# Nanobody variants against a SigE family RNA polymerase sigma factor

The target is a SigE family RNA polymerase sigma factor.

Target sequence: MPVPRRTDRGGTGPGGTEPGALGRDGAGDGFEDFARASQRRLYRTAYLLCGDPESARDLTQTTLAKVFQHWRRVSAADRPEAYARTVLTRTYLAERRRRLRDLLAHTPIDVPRAAVGPELTVTLLAALARLPPRARAMVVLRYWEDLSVESVAGLLGCSESTVKSQCSRSLARLREQLGPAHVYTTQS

Starting nanobody, numbered sequentially along the chain: EVQLVESGGGLVQPGGSLRLSCAASGRGFEFLVLAWYRQAPGKGRELVAGITTNGRAFYADSVKGRFTISRDNAKNTLYLQMNSLRPEDTAVYYCAAGFAFLIGGGRGNPSKYGYWGQGTLVTVSS

Predicted starting complex, target first:
């Protein structure tokens, strides 16, 4: 009878997959519930960053795959939502750096934007797409994910002052591109 | 285009309760910071409560502990549960919405909210 292995590496026998009561190692222990609960929000964050549905879907799936690979550690030590957000953001930025290198080297990698939903969503996505990828990530984390300046600084490996200043500049650019959108015909 | 329609206002005695609703039309509700503002006669509009895109609520000091804001993204609806109502809560209550990216840190500033309902009257009187 093989010795069962557990998600806790220090608690039972040798490390590795635990075939007995856990089945396919510990990877299914709560991950499916997490993925189901978080998939829509992860996709929407990816969509604001990428600007198109296909890239957003790919980024979301890559993020969930990385969370799956590390599920035992992620679920035991930290909030998996925070880990997934970090992975999603860092994966996005790494891909944008790779895409820049490809553009400088040869054929541009360009994904056509499709119009999706009401005019408001299309206008917002177009404005976000004009921000540099790092500044876009800061704005999305600060104001879509509602993270503190401190949390964003930690995630991106920069100072809080940098987050504040880049967010301030990025918001100003978004307002210029979107124009005055407020309707105050009469103040009563 | 987002359109906002409030309902649930009315006349209530001090100490009573009301629940306001704000129905939003159009797509993109999940990208919006939502808020309730109120305006008493002869006064400016003031923030009552707001709720971020990920459900974090913020309140004016005058209503903390008495009012609860919530949102249901599946129904495109914003709610305000008002308990322990006082005569000074009498006002027209407005639903407001704006993109988080345009609001930034100015959540209490009504000029940062681009979309407004027509208002619903709440009267708290004996």
């Amino acid at each position: 009878m093989p010795v069962p292995r557990r998600t806790d590496r220090g608690g039972t026998g040798p490390g590795g997959t635990e075939p007995g009561a856990l089945g396919r190692d510990g990877a299914g222990d709560g991950f499916e519930d997490f993925a189901r609960a978080s998939q829509r929000r992860l996709y929407r964050t990816a969509y604001l960053l990428c600007g198109d549905p296909e890239s957003a879907r790919d980024l979301t799936q890559t993020t969930l795959a990385k969370v799956f690979q590390h599920w035992r550690r992620v679920s035991a030590a930290d909030r998996p939502e925070a880990y997934a957000r970090t992975v999603l953001t860092r994966t996005y930025l790494a891909e944008r750096r790779r895409r820049l290198r490809d553009l400088l080297a040869h054929t541009p990698i360009d994904v056509p934007r499709a119009a999706v939903g009401p005019e408001l969503t299309v206008t917002l996505l177009a404005a976000l797409a004009r921000l540099p990828p790092r500044a876009r990530a800061m704005v999305v984390l600060r104001y879509w994910e509602d993270l503190s300046v401190e949390s964003v600084a930690g995630l991106l490996g920069c100072s809080e002052s940098t987050v504040k200043s880049q967010c301030s500049r990025s918001l100003a650019r978004l307002r210029e591109q979107l124009g005055p959108a407020h309707v105050y015909t009469t103040q009563s | 285009e987002v359109q906002l329609v409030e309902s649930g206002g009315g006349l209530v005695q001090p100490g009573g309760s009301l629940r306001l609703s704000c129905a939003a039309s159009g797509r993109g509700f999940e990208f919006l910071v939502l808020a309730w503002y109120r305006q008493a006669p002869g006064k400016g509009r003031e923030l009552v409560a707001g709720i971020t895109t990920n459900g974090r609520a913020f309140y004016a000091d005058s209503v903390k502990g008495r009012f609860t804001i919530s949102r249901d993204n599946a129904k495109n609806t914003l709610y305000l549960q008002m308990n322990s109502l006082r005569p000074e809560d009498t006002a027209v209550y407005y639903c407001a919405a704006g993109f988080a990216f345009l609001i930034g840190g100015g959540r209490g500033n009504p000029s940062k909210y681009g979309y407004w309902g027509q208002g619903t009257l709440v009267t708290v009187s004996s």

All structures and binding outcomes here are computed predictions, not measurements.

## N54R+G114Q

In the starting binder, CDR2 Asn54 hydrogen-bonds to the backbone of target Glu145, and CDR3 Gly114 grazes target His182 and Val183. With N54R+G114Q, the predicted interaction is greatly reinforced, and this candidate becomes the reference.

Arg54 lies against target Arg41, Glu145 and Asp146, while Gln114 makes no lasting contact. Binder Thr52 gains a hydrogen bond to Asp146, and binder Arg56 loses its bond to that residue's backbone. The acidic pair plausibly suits arginine despite the nearby Arg41, though neither mutation is tested alone.

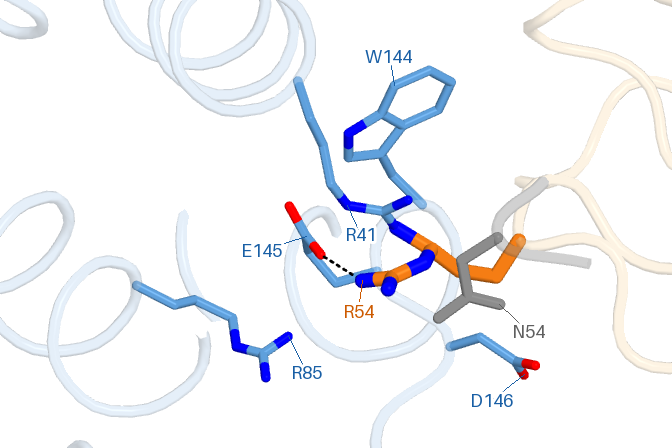
N54R is shown with the old side chain gray, the new one orange, and target Arg41, Glu145 and Asp146 blue. These views use one predicted model apiece and draw its polar contacts as dashes; the discussion ignores those that don't recur across predictions.

## R107P+Y115F

In CDR3, Arg107 forms a salt bridge with target Asp146, and Tyr115 brushes target Leu120. R107P+Y115F gives a worse predicted binder, so the reference stands.

Pro107 has no stable partner. Phe115 rests on Leu120 and binder Trp116 on target Tyr184, but this packing apparently cannot offset the lost bridge or proline's constraint on the loop.

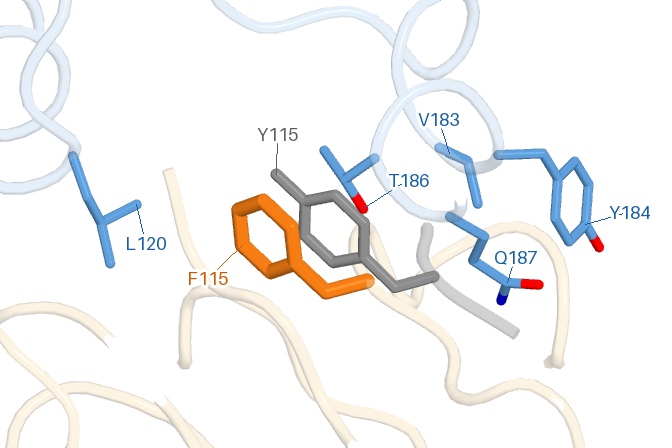
Y115F is shown with target Leu120, Val183 and Tyr184.

## E30R+R56E+F101D

Binder Glu30 and Arg56 form salt bridges with target Arg44 and Asp146, respectively. CDR3 Phe101 sits in a hydrophobic target pocket that includes Leu124, Val139, Val140 and Leu174. For the binder carrying E30R+R56E+F101D, predicted association is strongly disfavored relative to the reference.

No reliable binding geometry emerges. Reversing both bridging charges and placing a carboxylate in a nonpolar pocket are all plausible causes.

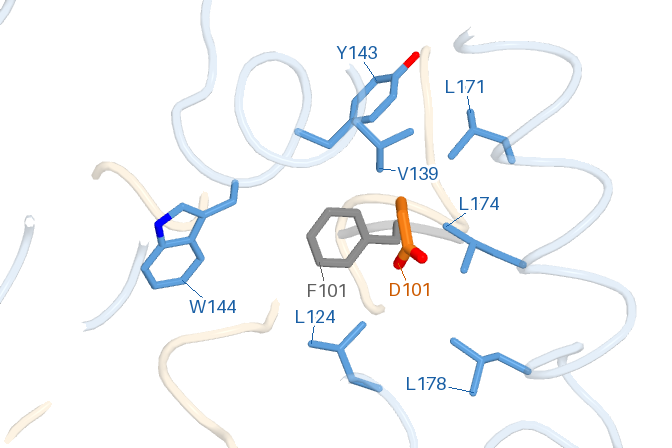
F101D is overlaid on the reference pose, with target Leu124, Val139, Trp144 and Leu174.

## T52K+R54D

Binder Thr52 hydrogen-bonds to target Asp146, and binder Arg54 contacts target Arg41, Glu145 and Asp146. Candidate T52K+R54D shows a large loss in predicted affinity and is dropped.

Its placement is too uncertain to assign contacts. Asp54 may be repelled by the acidic patch, and lysine may be too long to replace Thr52.

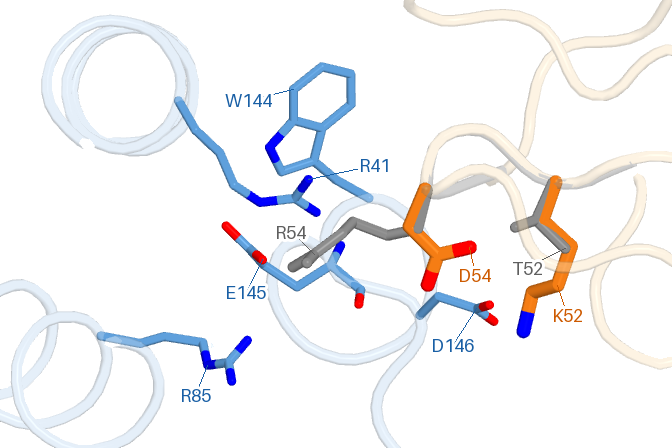
T52K+R54D is overlaid on the reference pose, with target Arg41, Glu145 and Asp146.

## G28I+R54D

CDR1 Gly28 lightly touches target Pro118 and Thr121, while binder Arg54 lies over the acidic patch. If the binder undergoes G28I+R54D, its complex is expected to form less readily, so the reference is kept.

The binder adopts a different pose, with Ile28 against target Leu124 and Asp54 disengaged. Both candidates with Asp54 fare poorly, suggesting that an acid is unsuitable beside target Glu145 and Asp146.

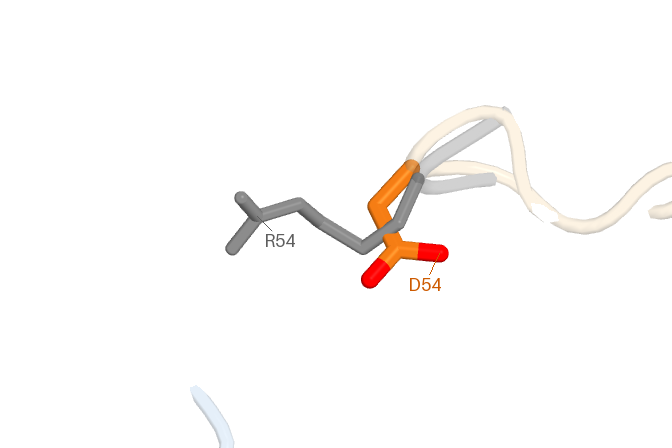
R54D is shown with the reference binder laid onto the new pose and no target residue close enough to draw.

## R27N+G28Y+L102D

Binder Arg27 contacts target Gly117 and Pro118, and Gly28 skims target Pro118 and Thr121. CDR3 Leu102 meets target Arg175 and Leu178, its backbone hydrogen-bonding to Arg175. Due to R27N+G28Y+L102D, the modeled interaction is severely undermined.

The candidate has no dependable pose and is set aside. A charge beside Leu178 is a likely liability, although the CDR1 mutations may contribute.

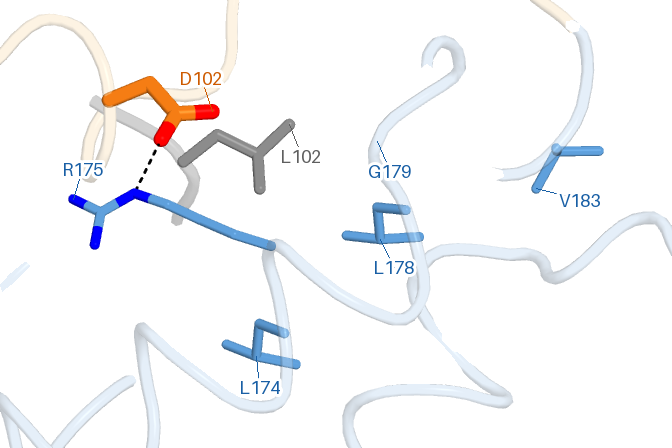
L102D is shown with target Leu174, Arg175 and Leu178.

## R27L+T53W+R56N

Binder Arg27 rests on target Gly117 and Pro118. In CDR2, Thr53 touches target Trp144 and hydrogen-bonds to its backbone, while Arg56 pairs with target Asp146. R27L+T53W+R56N yields a much worse predicted binder and is not retained.

Without a credible pose, contacts cannot explain the result. Tryptophan may crowd a site that suits threonine's small hydroxyl-bearing side chain.

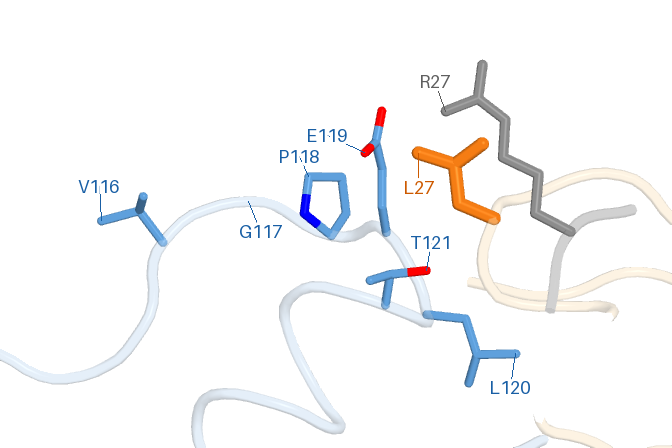
R27L is shown with target Gly117, Pro118 and Glu119.

## E30Q+R56N+Y115L

Binder Glu30 and Arg56 pair with target Arg44 and Asp146, and binder Tyr115 grazes target Leu120. For the candidate carrying E30Q+R56N+Y115L, computed association is disfavored relative to the reference.

Gln30 only brushes target Arg44 and Trp144, and Asn56 hydrogen-bonds to Asp146. Binder Leu115 and Phe99 gain packing against target Tyr184. The neutral amides probably substitute poorly for the salt bridges.

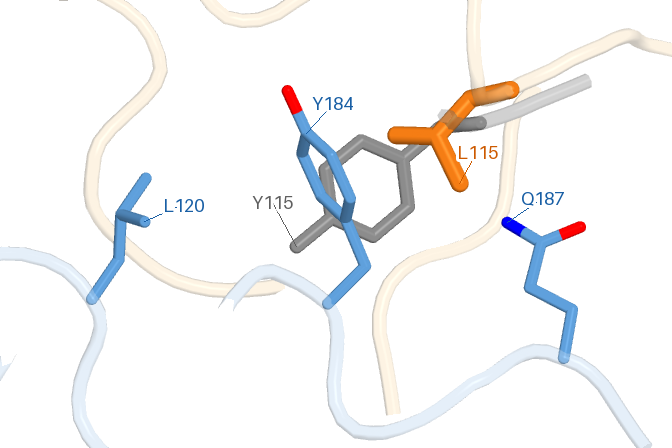
Y115L is shown with target Leu120, Tyr184 and Gln187.

## F99M+I103D

In CDR3, Phe99 covers target Leu120 and Leu124, and Ile103 just reaches target Arg175. Candidate F99M+I103D brings a large predicted affinity loss, leaving the reference unchanged.

No trustworthy complex is obtained. Flexible methionine may cover the leucines less well than an aromatic ring, but its effect cannot be separated from that of Asp103.

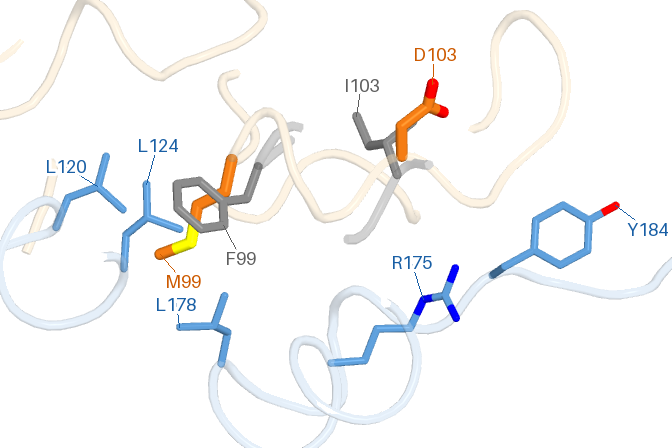
F99M+I103D is shown with target Leu120, Leu124 and Arg175.

## F101L+G105D

Binder Phe101 fills the hydrophobic pocket, and Gly105 makes marginal contact with target Tyr143. If the binder undergoes F101L+G105D, its complex is predicted to form far more readily. This candidate becomes the reference.

Leu101 contacts a smaller part of the pocket, at target Leu128 and Val139. Asp105 forms a salt bridge with target Arg142 and both packs against and hydrogen-bonds to Tyr143. These polar contacts may drive the gain, although the mutations are not separated.

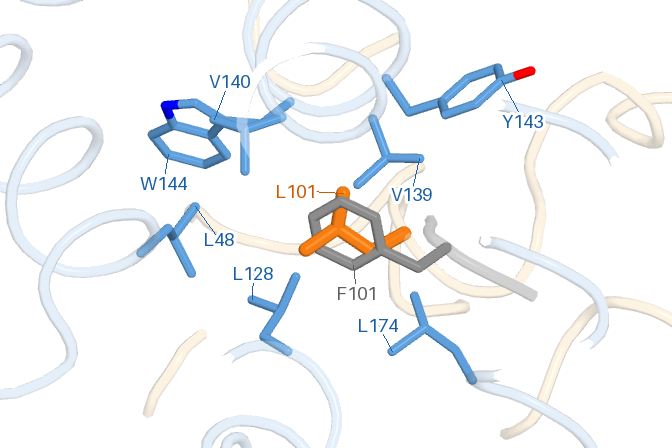
F101L is shown with target Leu128, Val139, Tyr143 and Trp144.

## A100M+G104L

Binder Ala100 and Gly104 both graze target Tyr143, and Gly104 also approaches target Leu171 and Arg175. Due to A100M+G104L, the predicted interaction is sharply undermined, and the reference stays.

The binder cannot be placed with confidence. One possibility is that the loop needs glycine's small size or backbone freedom at position 104.

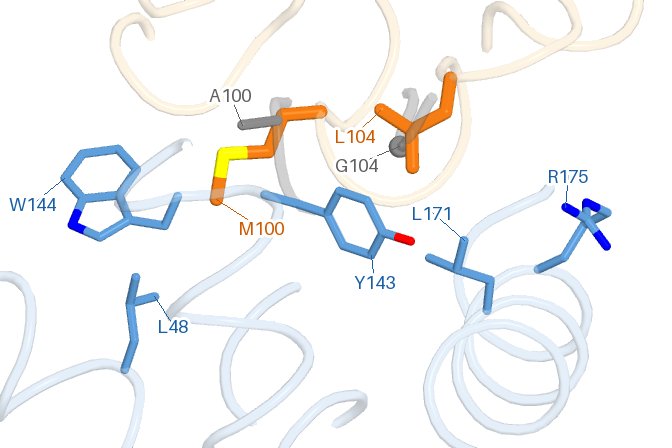
A100M+G104L is shown with target Tyr143, Leu171 and Arg175.

## F31Y+D105Q

CDR1 Phe31 lies against target Leu48 and Trp144, while binder Asp105 engages target Arg142 and Tyr143. F31Y+D105Q makes a worse predicted binder and is not carried forward.

Tyr31 keeps the same partners. Gln105 still touches Tyr143 but lacks the salt bridge and hydrogen bond, and binder Leu102 loses contact with target Val183. This supports a role for the carboxylate at position 105.

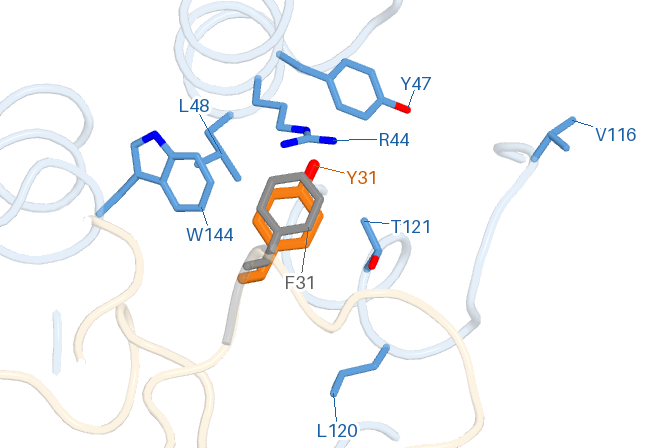
F31Y is shown with target Arg44, Leu48 and Trp144.

## L102E+Y115V

Binder Leu102 nestles among target Leu124, Leu174, Leu178 and Val183, and binder Tyr115 now rests on target Tyr184. For the candidate carrying L102E+Y115V, modeled association is heavily disfavored relative to the reference.

Glu102 keeps the backbone bond to target Arg175 and the Leu178 contact, and hydrogen-bonds to target His182, but loses the other nonpolar partners. Val115 only skims target Thr186. The lost hydrophobic packing probably outweighs the gains, which include binder Leu101 reaching target Tyr143.

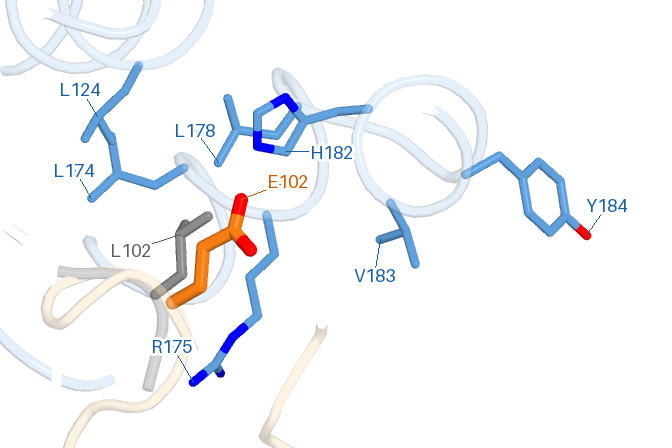
L102E is shown with target Leu124, Leu174, Leu178 and His182.

## L32Y+L101F+L102I

Binder Leu32 has no persistent contact, Leu101 touches target Leu128 and Val139, and Leu102 occupies the nonpolar patch around target Leu178. Candidate L32Y+L101F+L102I shows a predicted affinity gain and becomes the reference.

The pose shifts. Restored Phe101 contacts target Leu124, Val139, Val140, Tyr143 and Leu174. Ile102 retains target Leu178 and the backbone bond to target Arg175, and Tyr32 grazes target Leu120. Binder Glu30 reaches target Trp144 and binder Thr53 bonds to the Tyr143 backbone, while binder Gln114 loses a contact with target Tyr184. Fuller occupation of the pocket may help, but no single mutation can be credited.

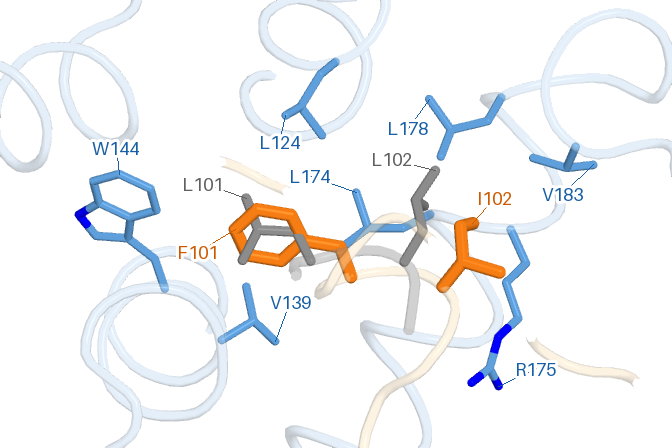
L101F+L102I is shown with target Leu124, Val139, Leu174 and Leu178.

## A100F+I102M+Y115W

Binder Ala100 contacts target Tyr143, Ile102 meets target Arg175 and Leu178, and Tyr115 brushes target Leu120, His182 and Thr185. If the binder undergoes A100F+I102M+Y115W, its complex is expected to form about as readily, so the reference is retained.

Phe100 lies against target Leu48, Tyr143 and Trp144, Met102 against Arg175 and Leu178, and Trp115 against Leu120. Binder Glu30 and Thr53 lose their newly gained contacts, and binder Phe101 trades target Val139 for Leu128 and Leu178. Gains and losses may cancel. Tolerance of bulk at position 100 also hints that G104L is the greater problem in A100M+G104L.

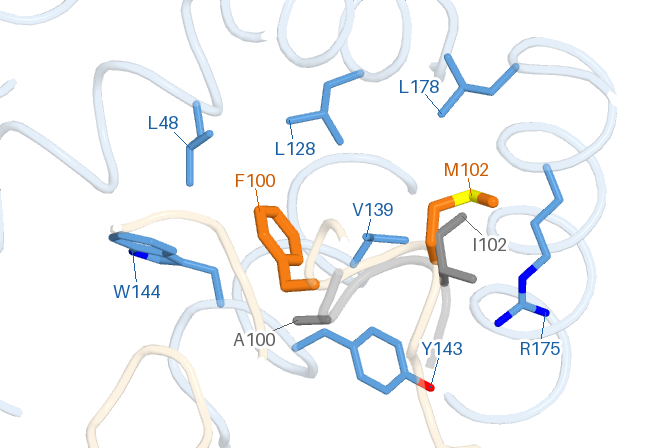
A100F+I102M is shown with target Leu48, Tyr143, Trp144, Arg175 and Leu178.

## L32Y+N54R+L102I+G105D+G114Q

The best design in the series carries these mutations and is predicted to bind far better than the starting nanobody, with a confidently modeled interface.

Final sequence: EVQLVESGGGLVQPGGSLRLSCAASGRGFEFYVLAWYRQAPGKGRELVAGITTRGRAFYADSVKGRFTISRDNAKNTLYLQMNSLRPEDTAVYYCAAGFAFIIGDGRGNPSKYQYWGQGTLVTVSS

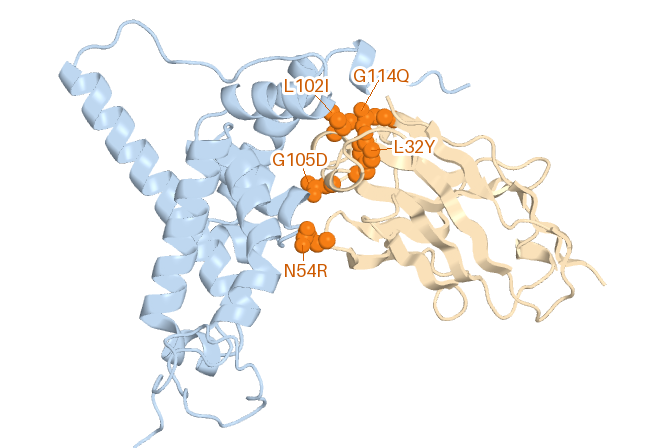
The whole complex shows the target in pale blue, the binder in pale orange, and side chains that differ from the start as orange spheres.

## What the predictions favor

The predictions favor a hydrophobic core: binder Phe99 on target Leu120, phenylalanine or leucine at binder position 101 in the pocket around target Val139, and leucine, isoleucine or methionine at 102 beside target Leu178. Binder Phe31 adds aromatic cover over target Leu48 and Trp144.

Around this core, they favor complementary charges: binder Glu30 and Asp105 opposite target Arg44 and Arg142, and binder Arg54, Arg56 and Arg107 around target Asp146. Binder Thr52 and Thr53 supply compact hydrogen bonds.

Because mutations are tested in groups, the liabilities are inferred. The predictions argue against acids at binder positions 54, 101 and 102, bulky residues at 52, 53 and 104, and giving up salt bridges in exchange for peripheral packing.